Scientist: The target is the probable sulfate/thiosulfate import ATP-binding protein CysA: MSILIENISKRFGSFQALDRVNLEIKNGSLVGLLGPSGSGKSTLLRVLAGLEKPDSGRIWLEGQDATQMKLQDREIGFVFQNYALFPHLTVSENVAFGLEIQKIDSLLKKKRVNELLKLMQLEKFGDSYPNQLSGGQRQRVALARALAMEPKVLLLDEPFAALDAKIRKQLRSWLRELHHKISVTTVFVTHDYSEAMELAQEIVLLENGKIIQIGSAQELSDHPTNTFVTNFLGLK

The starting nanobody is: QLQLVESGGGLVQAGGSMRLSCAASRNIDLVVFGWHRQAPGKQRELVAKIILDKTHEADSVKGRFTISRDNTKNTVYLQMNSLKVEDTAVYYCAAASYDDFGSYWGQGTQVTVSS

Predicted complex (target, then binder):
């Protein structure tokens, strides 16, 4: 699913979180939203998801105006920074949650959940609760839940931020392999350039609610548009 | 945002019955509920949960406690029968909402079962 963000603005009181943002995300791409705290990257992701309402502008999903659509109608899977797993539901129940809401036949639901747990290497954890899992396992449950509805877009809000360095490296490699297998349009938010460089096919750098530069890691490194880009990426 | 307010707790004799209520601040059609309890010096434990129309009660209370919901009143109930002294705890209503993937907790209501 291709995404077109057209003149999106969002204000929280006196704070301009997004200021006339324009961006195209191509079908099947892996895009990183990069920037400092307060740059608007998480706000933009939430606007794309329908979790945050823009003050102006439009969101187009595969040429359809989706600006007023709710999350459940956008065919989007969302993974929160803290995974937002339901602590009183098992792993299987967390993964199945969207399927339960859509009243999918119980046999088809069970098959889909089992396939996703196998994909996430969590086959033996279906009856476990989130507090019995490692951080990396909880993240994979959140990914399975997001994928259960067969979304056309996957949105990841700082998916590595709560993990130690060794687990972060393993999960970045694993996510890259997953994207190759599934080829779903994927957008992730990070404040860490090295994560964006390692994972993203295209990087979108934000500052103060505005897009500063778009390009591959190589393009940003070779052709920074200004000193903010040079300084933020740690270039000399 | 979802606010939860528990009520119906208090003192009850062993063998008695009590019904707890959890009133939600908005529509609960897409909300999953659980009742948890925390006895003094113990960890909080799941007692019962309801996922749409499907219910589950913990083994320690099975056959004695029943969870139910009334979506027209935005309320979830815990019917507690054949109460035992070991059921003495603070009981918490918990909710998980599909709308925002939020988890919400009430402030709790005390249930005391006297011998």
């Amino acid at each position: 699913m291709s995404i077109l963000i057209e003149n999106i603005s969002k204000r929280f009181g006196s704070f301009q979180a997004l200021d006339r943002v324009n961006l195209e995300i191509k079908n099947g791409s892996l895009v990183g939203l990069l920037g400092p705290s307060g740059s608007g990257k998480s706000t933009l992701l939430r606007v794309l998801a329908g979790l945050e309402k823009p003050d102006s502008g439009r969101i187009w999903l595969e040429g359809q105006d989706a600006t007023q659509m709710k999350l459940q109608d956008r065919e989007i899977g969302f993974v929160f920074q803290n995974y937002a797993l339901f602590p009183h539901l098992t792993v299987s129940e967390n993964v199945a949650f969207g399927l339960e809401i859509q009243k999918i036949d119980s046999l088809l639901k069970k098959k889909r959940v089992n396939e996703l747990l196998k994909l996430m290497q969590l086959e033996k954890f279906g009856d476990s609760y989130p507090n019995q899992l490692s951080g990396g396992q909880r993240q994979r449950v959140a990914l399975a839940r997001a994928l259960a509805m067969e979304p056309k877009v996957l949105l990841l809000d700082e998916p590595f931020a709560a993990l130690d360095a060794k687990i972060r490296k393993q999960l970045r490699s694993w996510l890259r392999e997953l994207h190759h297998k599934i080829s779903v349009t994927t957008v992730f938010v990070t404040h860490d350039y090295s994560e964006a460089m390692e994972l993203a096919q295209e990087i979108v750098l934000l500052e103060n609610g505005k897009i500063i530069q778009i390009g591959s890691a190589q393009e940003l490194s070779d052709h920074p548009t200004n000193t903010f880009v040079t300084n933020f990426l740690g270039l000399k | 945002q979802l606010q939860l307010v528990e009520s119906g707790g208090g003192l009850v004799q062993a063998g008695g019955s009590m019904r707890l209520s959890c009133a939600a601040s908005r529509n609960i059609d897409l909300v999953v509920f659980g009742w948890h309890r925390q006895a003094p010096g113990k960890q909080r434990e799941l007692v019962a949960k309801i996922i749409l129309d499907k219910t589950h009660e913990a083994d320690s209370v099975k056959g004695r406690f029943t969870i139910s919901r009334d979506n027209t009143k935005n309320t979830v109930y815990l019917q507690m029968n054949s109460l035992k002294v070991e059921d003495t705890a603070v009981y918490y209503c918990a909710a998980a909402s599909y709308d925002d993937f939020g988890s919400y907790w009430g402030q709790g209501t005390q249930v005391t079962v006297s011998s």

What does the site look like?

Colleague: It combines helices and loops, with hydrophobic target residues such as L71, F80, F86, L89, F97 and I101 alongside acidic E93 and E100. All three nanobody CDR loops reach it. Numbering runs sequentially along each chain, not by an antibody scheme. All structures and outcomes here come from computation rather than experiment.

Scientist: What happens with V32->I, L52->G and G102->A?

Colleague: Predicted affinity rises, making this mutant the incumbent, the design that further changes build on. In CDR1, I32 keeps valine's contact with target F97, while in CDR3, A102 only grazes target F86, as glycine does. Removing the CDR2 leucine largely vacates target E100, which now meets binder I51 and loses its salt bridge to binder K54. Binder F101 also gains target F97. The loops may fit more closely, but no single change can take the credit.

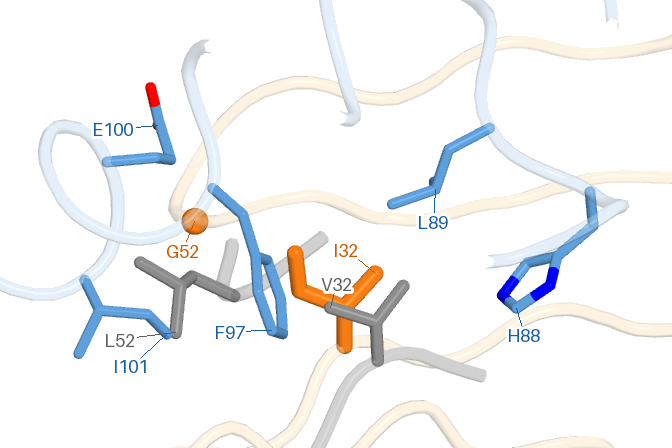
V32->I and L52->G are shown near target H88, L89, F97, E100 and I101, with old side chains gray, new ones orange and target residues blue. In every panel, a dashed line is a polar contact in that particular model; only those that persist from model to model count as bonds in the text.

Scientist: How about A96->M with S97->F?

Colleague: That ranks far lower. In the incumbent's CDR3, A96 rests against target F86 and F97, and S97 skims both. The mutant cannot be placed reliably, so crowding by the two larger side chains is only an inference.

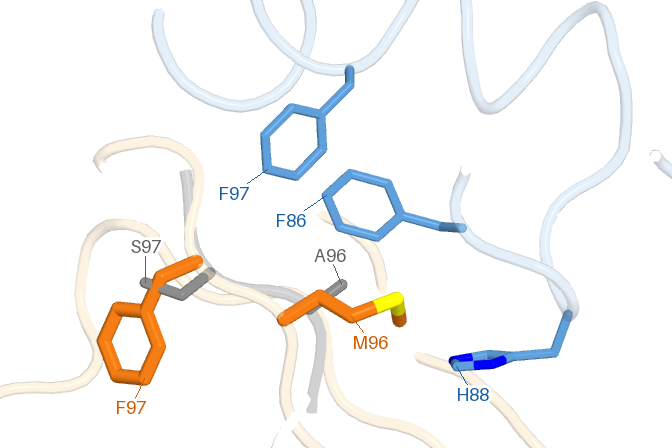
A96->M and S97->F are shown with target F86, H88 and F97.

Scientist: And S97->V with Y98->L?

Colleague: Predicted affinity falls sharply, and no dependable pose emerges. Binder Y98 lies across target Q72, F97, G98 and I101. Leucine may be unable to cover that helical surface as a broad ring does, though the valine could also contribute.

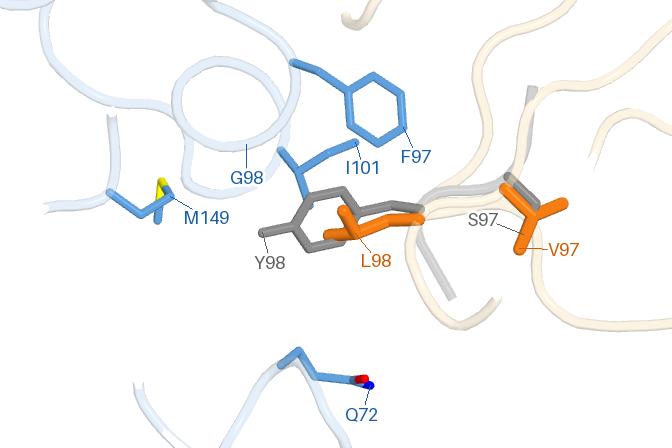
Y98->L and S97->V appear beside target Q72, F97, G98 and I101.

Scientist: What do I51->L and F101->N do?

Colleague: They are predicted to impair binding severely, leaving the pose uncertain. Binder I51 contacts target L89, E93 and E100, while binder F101 sits among target L71, F80, F86, F97 and R145. A small polar asparagine seems poorly suited to that mostly hydrophobic pocket, but its effect is not isolated.

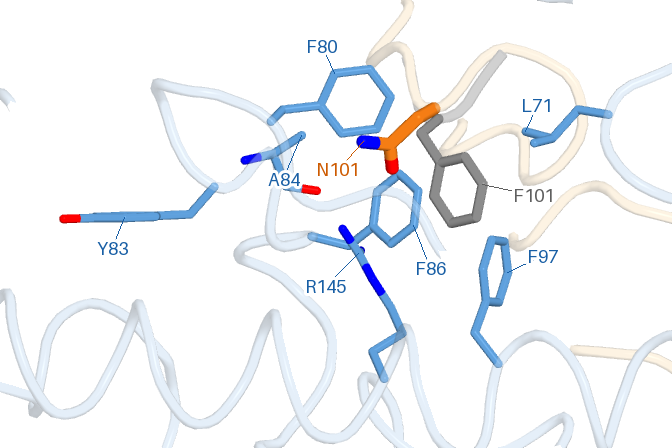
F101->N is laid onto the earlier design's pose, among target L71, F80, F86, F97 and R145.

Scientist: Suppose we combine K54->W, S97->T and F101->W?

Colleague: The mutant ranks far below the incumbent and has no trustworthy placement. Replacing binder K54 removes a positive charge near target K109, but any benefit is outweighed. Tryptophan may be too large for the pocket that holds binder F101.

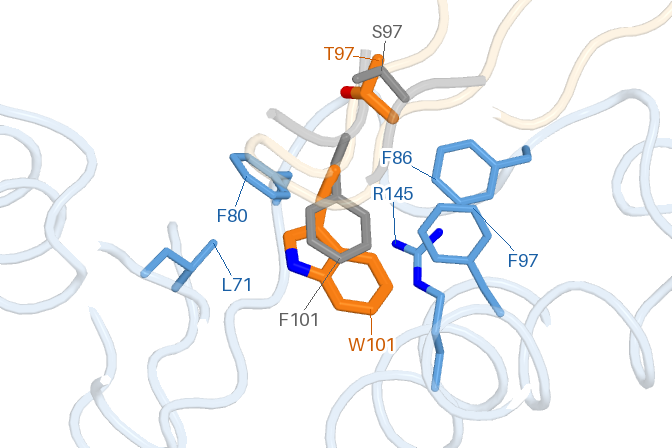
F101->W and S97->T are drawn with target L71, F80, F86, F97 and R145.

Scientist: What about V31->K and I51->L?

Colleague: Predicted affinity drops steeply, with the new contacts unresolved. Binder V31 lightly brushes target I101, so lysine could bring charge to a hydrophobic edge. Both mutants carrying I51->L fare badly, hinting that isoleucine's branching matters beside target L89, although neither tests it alone.

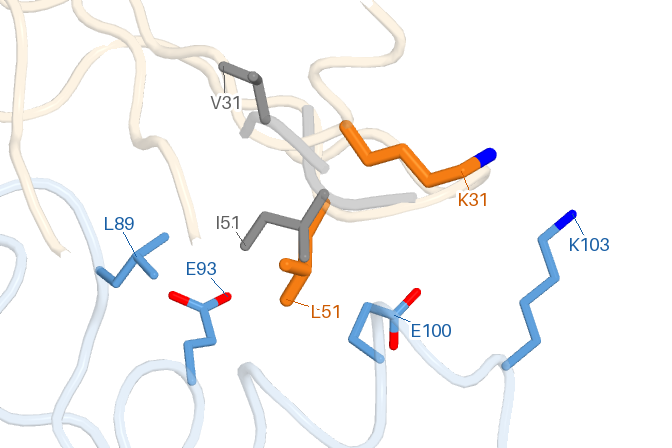
I51->L and V31->K appear with target L89, E93, E100 and K103.

Scientist: And I51->R, S97->D and F101->W?

Colleague: These rank much lower, without a credible pose. Arginine might in principle pair with target E93 or E100, but it replaces a compact hydrophobic contact with target L89. The aspartate adds charge near aromatic rings, and tryptophan again enlarges binder position 101. Any of these could be responsible.

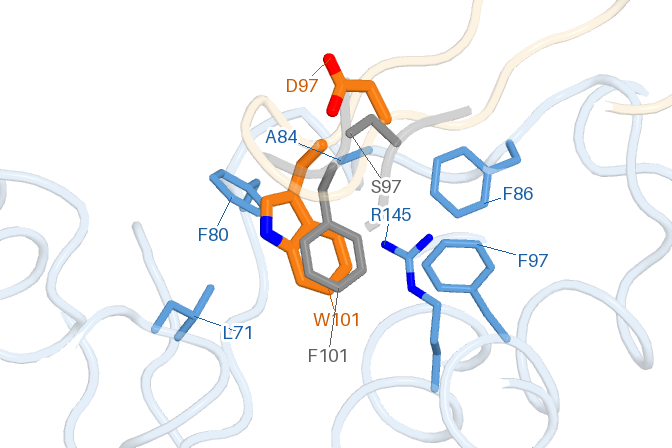
F101->W and S97->D are shown among target L71, F80, F86, F97 and R145.

Scientist: How does I32->R with A96->S fare?

Colleague: It is predicted to impair binding greatly. Both original side chains lean on target F97, and binder A96 also meets target F86. Charge and a hydroxyl probably suit those rings poorly, though the modelled arrangement is too uncertain to show it.

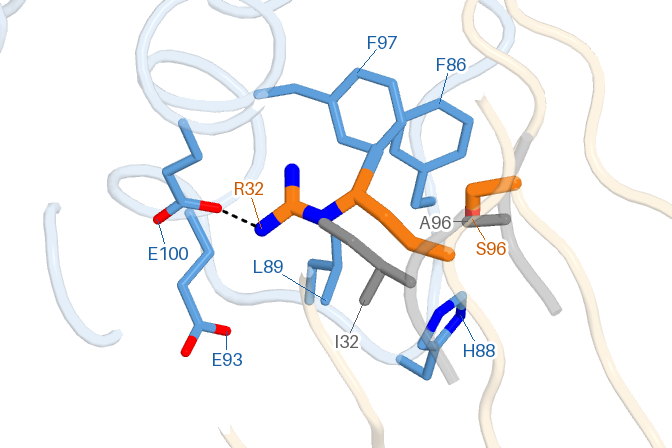
I32->R and A96->S are drawn beside target F86, H88, L89, E93 and F97.

Scientist: What follows from E57->Y and S97->D?

Colleague: Predicted affinity falls. Binder position 57 has no persistent target contact either way, and D97 skims target F86 and F97 just as serine does. Binder F101 loses its contact with target F97. Aspartate may unsettle CDR3, but the contacts give no firm explanation.

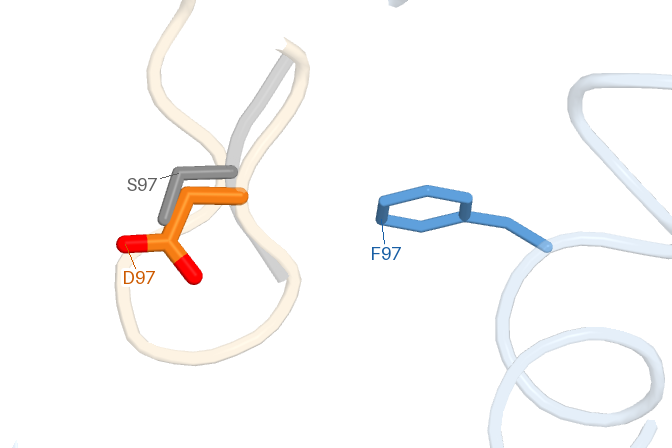
S97->D on the binder is shown beside target F97.

Scientist: Take Y98->D, F101->I and A102->G.

Colleague: That mutant ranks far lower, and its position on the target is unclear. It removes both CDR3 rings that cover the hydrophobic surface from target L71 and F80 to I101. That seems a likelier cause than losing the binder A102 methyl, which scarcely reaches target F86.

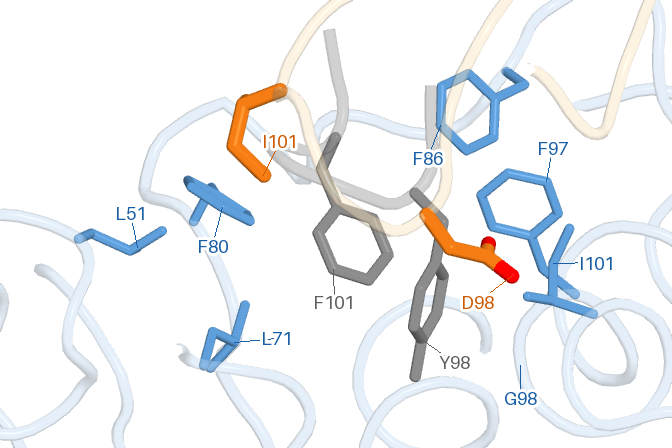
F101->I and Y98->D are laid onto the earlier design's pose, near target L71, F80, F86, F97 and I101.

Scientist: What about L30->H, Y98->I and A102->V?

Colleague: Predicted affinity falls a long way, with no settled pose. Binder L30 and Y98 both contact target I101, so a more polar histidine and a smaller isoleucine may weaken the same patch. Valine also adds bulk near target F86.

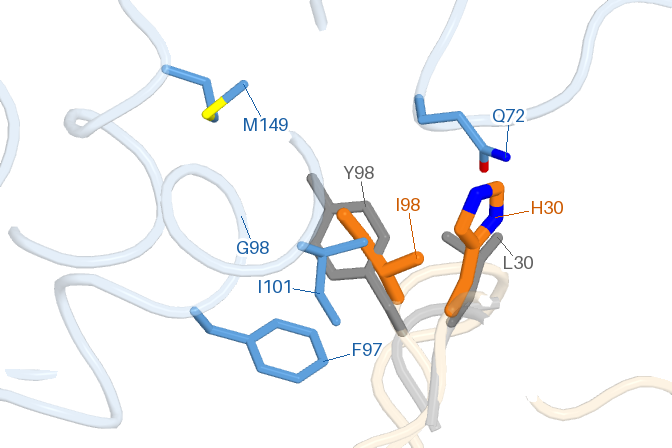
Y98->I and L30->H appear with target Q72, F97, G98 and I101.

Scientist: And G52->F with D53->H?

Colleague: The pair is predicted to impair binding markedly. Binder G52 just reaches target E100, and binder D53 has no lasting contact. A ring might crowd the space where binder I51 meets target E100, but there is no reliable structure to confirm that.

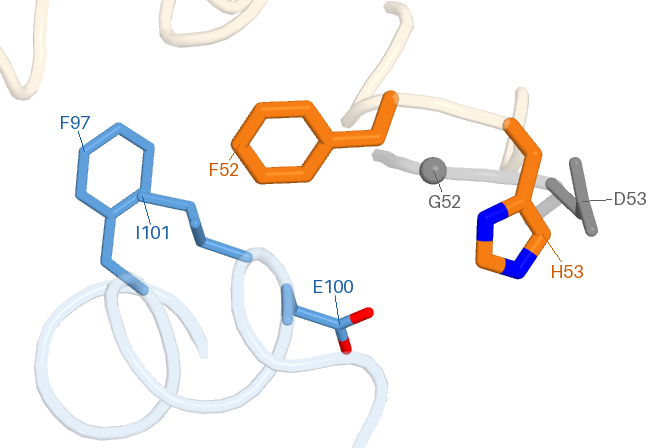
G52->F and D53->H are shown near target F97, E100 and I101.

Scientist: How do I32->V and G52->Y compare?

Colleague: They also rank far lower and yield no convincing placement. Valine at binder position 32 already contacts target F97 in the starting design, so suspicion falls more on tyrosine. Both mutants with a ring at 52 suggest limited room near target E100.

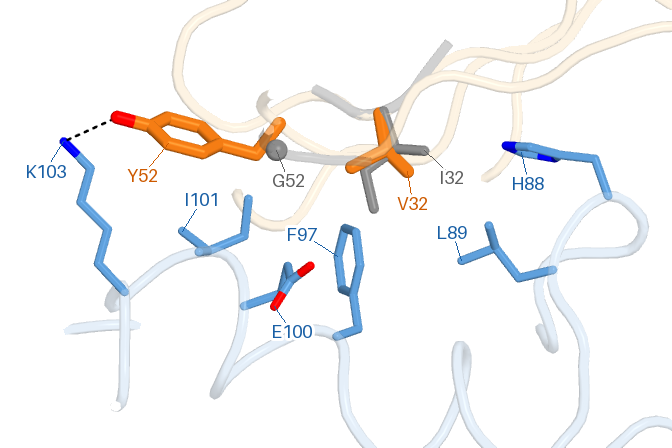
I32->V and G52->Y are drawn with target L89, F97, E100, I101 and K103.

Scientist: What do I32->T and K54->L give?

Colleague: Lower predicted affinity. Binder T32 still meets target F97, but brings a hydroxyl to a nonpolar contact. Binder L54 removes the like-charge pairing with target K109 and only brushes target E100, while binder F101 loses target F97. Polarity at 32 is a plausible cost, though losing the lysine may matter too.

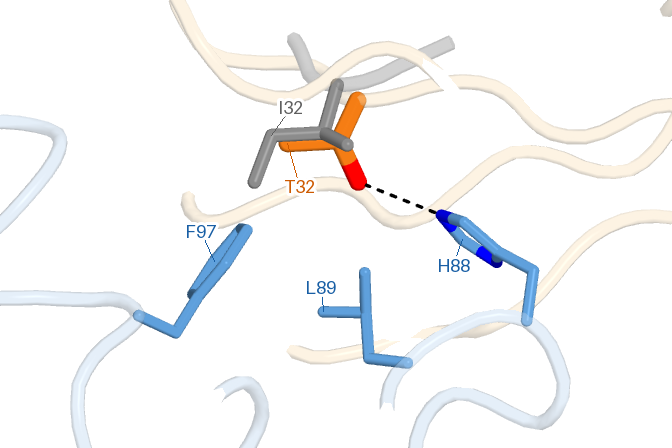
I32->T is shown beside target H88, L89 and F97.

Scientist: And I32->A with A102->G?

Colleague: This mutant ranks higher and becomes the incumbent. Binder A32 retains the contact with target F97, and the restored G102 still grazes target F86. Binder I51 now reaches target F97, perhaps because alanine leaves room. Meanwhile binder K49 loses its hydrogen bond to the target H88 backbone, and binder F101 loses target F97, so that last loss alone is a weak explanation for the earlier declines.

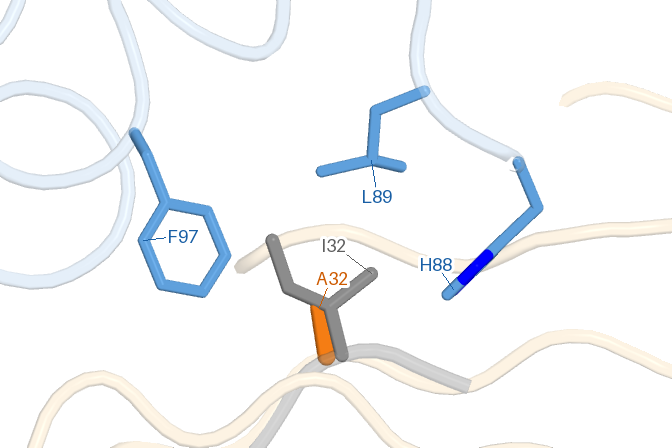
I32->A is shown beside target H88, L89 and F97.

Scientist: What about D53->E and D99->E?

Colleague: They are predicted to improve binding, and both are kept. Each preserves the negative charge and adds a methylene. Binder position 53 stays in marginal contact with target K103. Position 99 trades a hydrogen bond to target Q72 for light contacts with target L51, K70, L71 and Q72. Longer reach toward the lysines might help, but the contacts do not clearly explain the gain.

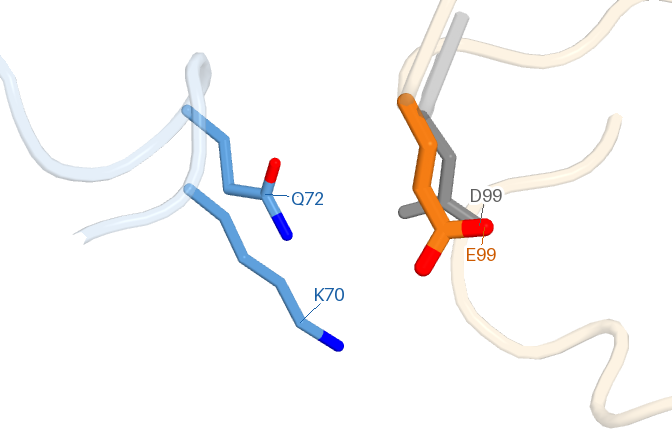
D99->E appears with target K70 and Q72.

Scientist: Which design ranks highest overall?

Colleague: That last mutant, which ranks far above the start and has a confidently predicted interface. Its net changes are V32->A, L52->G, D53->E and D99->E: QLQLVESGGGLVQAGGSMRLSCAASRNIDLVAFGWHRQAPGKQRELVAKIIGEKTHEADSVKGRFTISRDNTKNTVYLQMNSLKVEDTAVYYCAAASYEDFGSYWGQGTQVTVSS

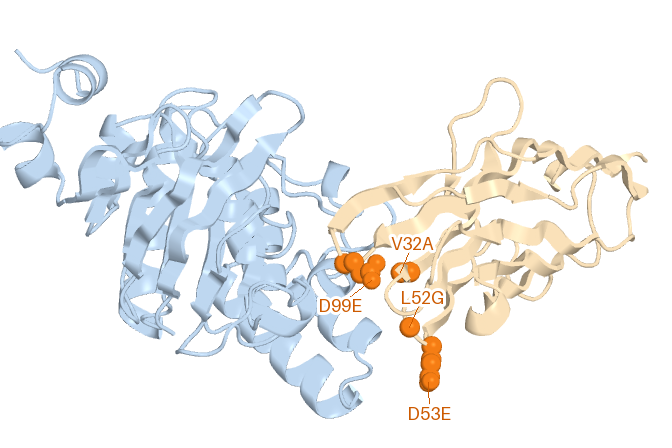
The whole final complex shows the target in pale blue and the binder in pale orange, with side chains differing from the start as orange spheres.

Scientist: So what does this target want from a binder?

Colleague: The predictions favor two aromatic anchors in CDR3: F101 among target L71, F80, F86 and R145, and Y98 across target Q72, F97, G98, I101 and Q102. Around target F97 they favor small nonpolar binder residues, A32 and A96, along with the branched I51 and a glycine beside it at 52.

At the edges, binder L30 meets target Q72 and I101, framework H36 meets target H88, and binder K54 rests on target E100. Binder K49 forms a salt bridge with target E93 and, in the final model, again hydrogen-bonds to the target H88 backbone. Glutamates at binder positions 53 and 99 are favored as a pair.

The predictions disfavor mutants that replace binder I51, Y98 or F101, put rings at 52, make 32 polar or charged, or disturb A96 and S97. Because every mutant combines changes, these preferences for individual positions remain inferences.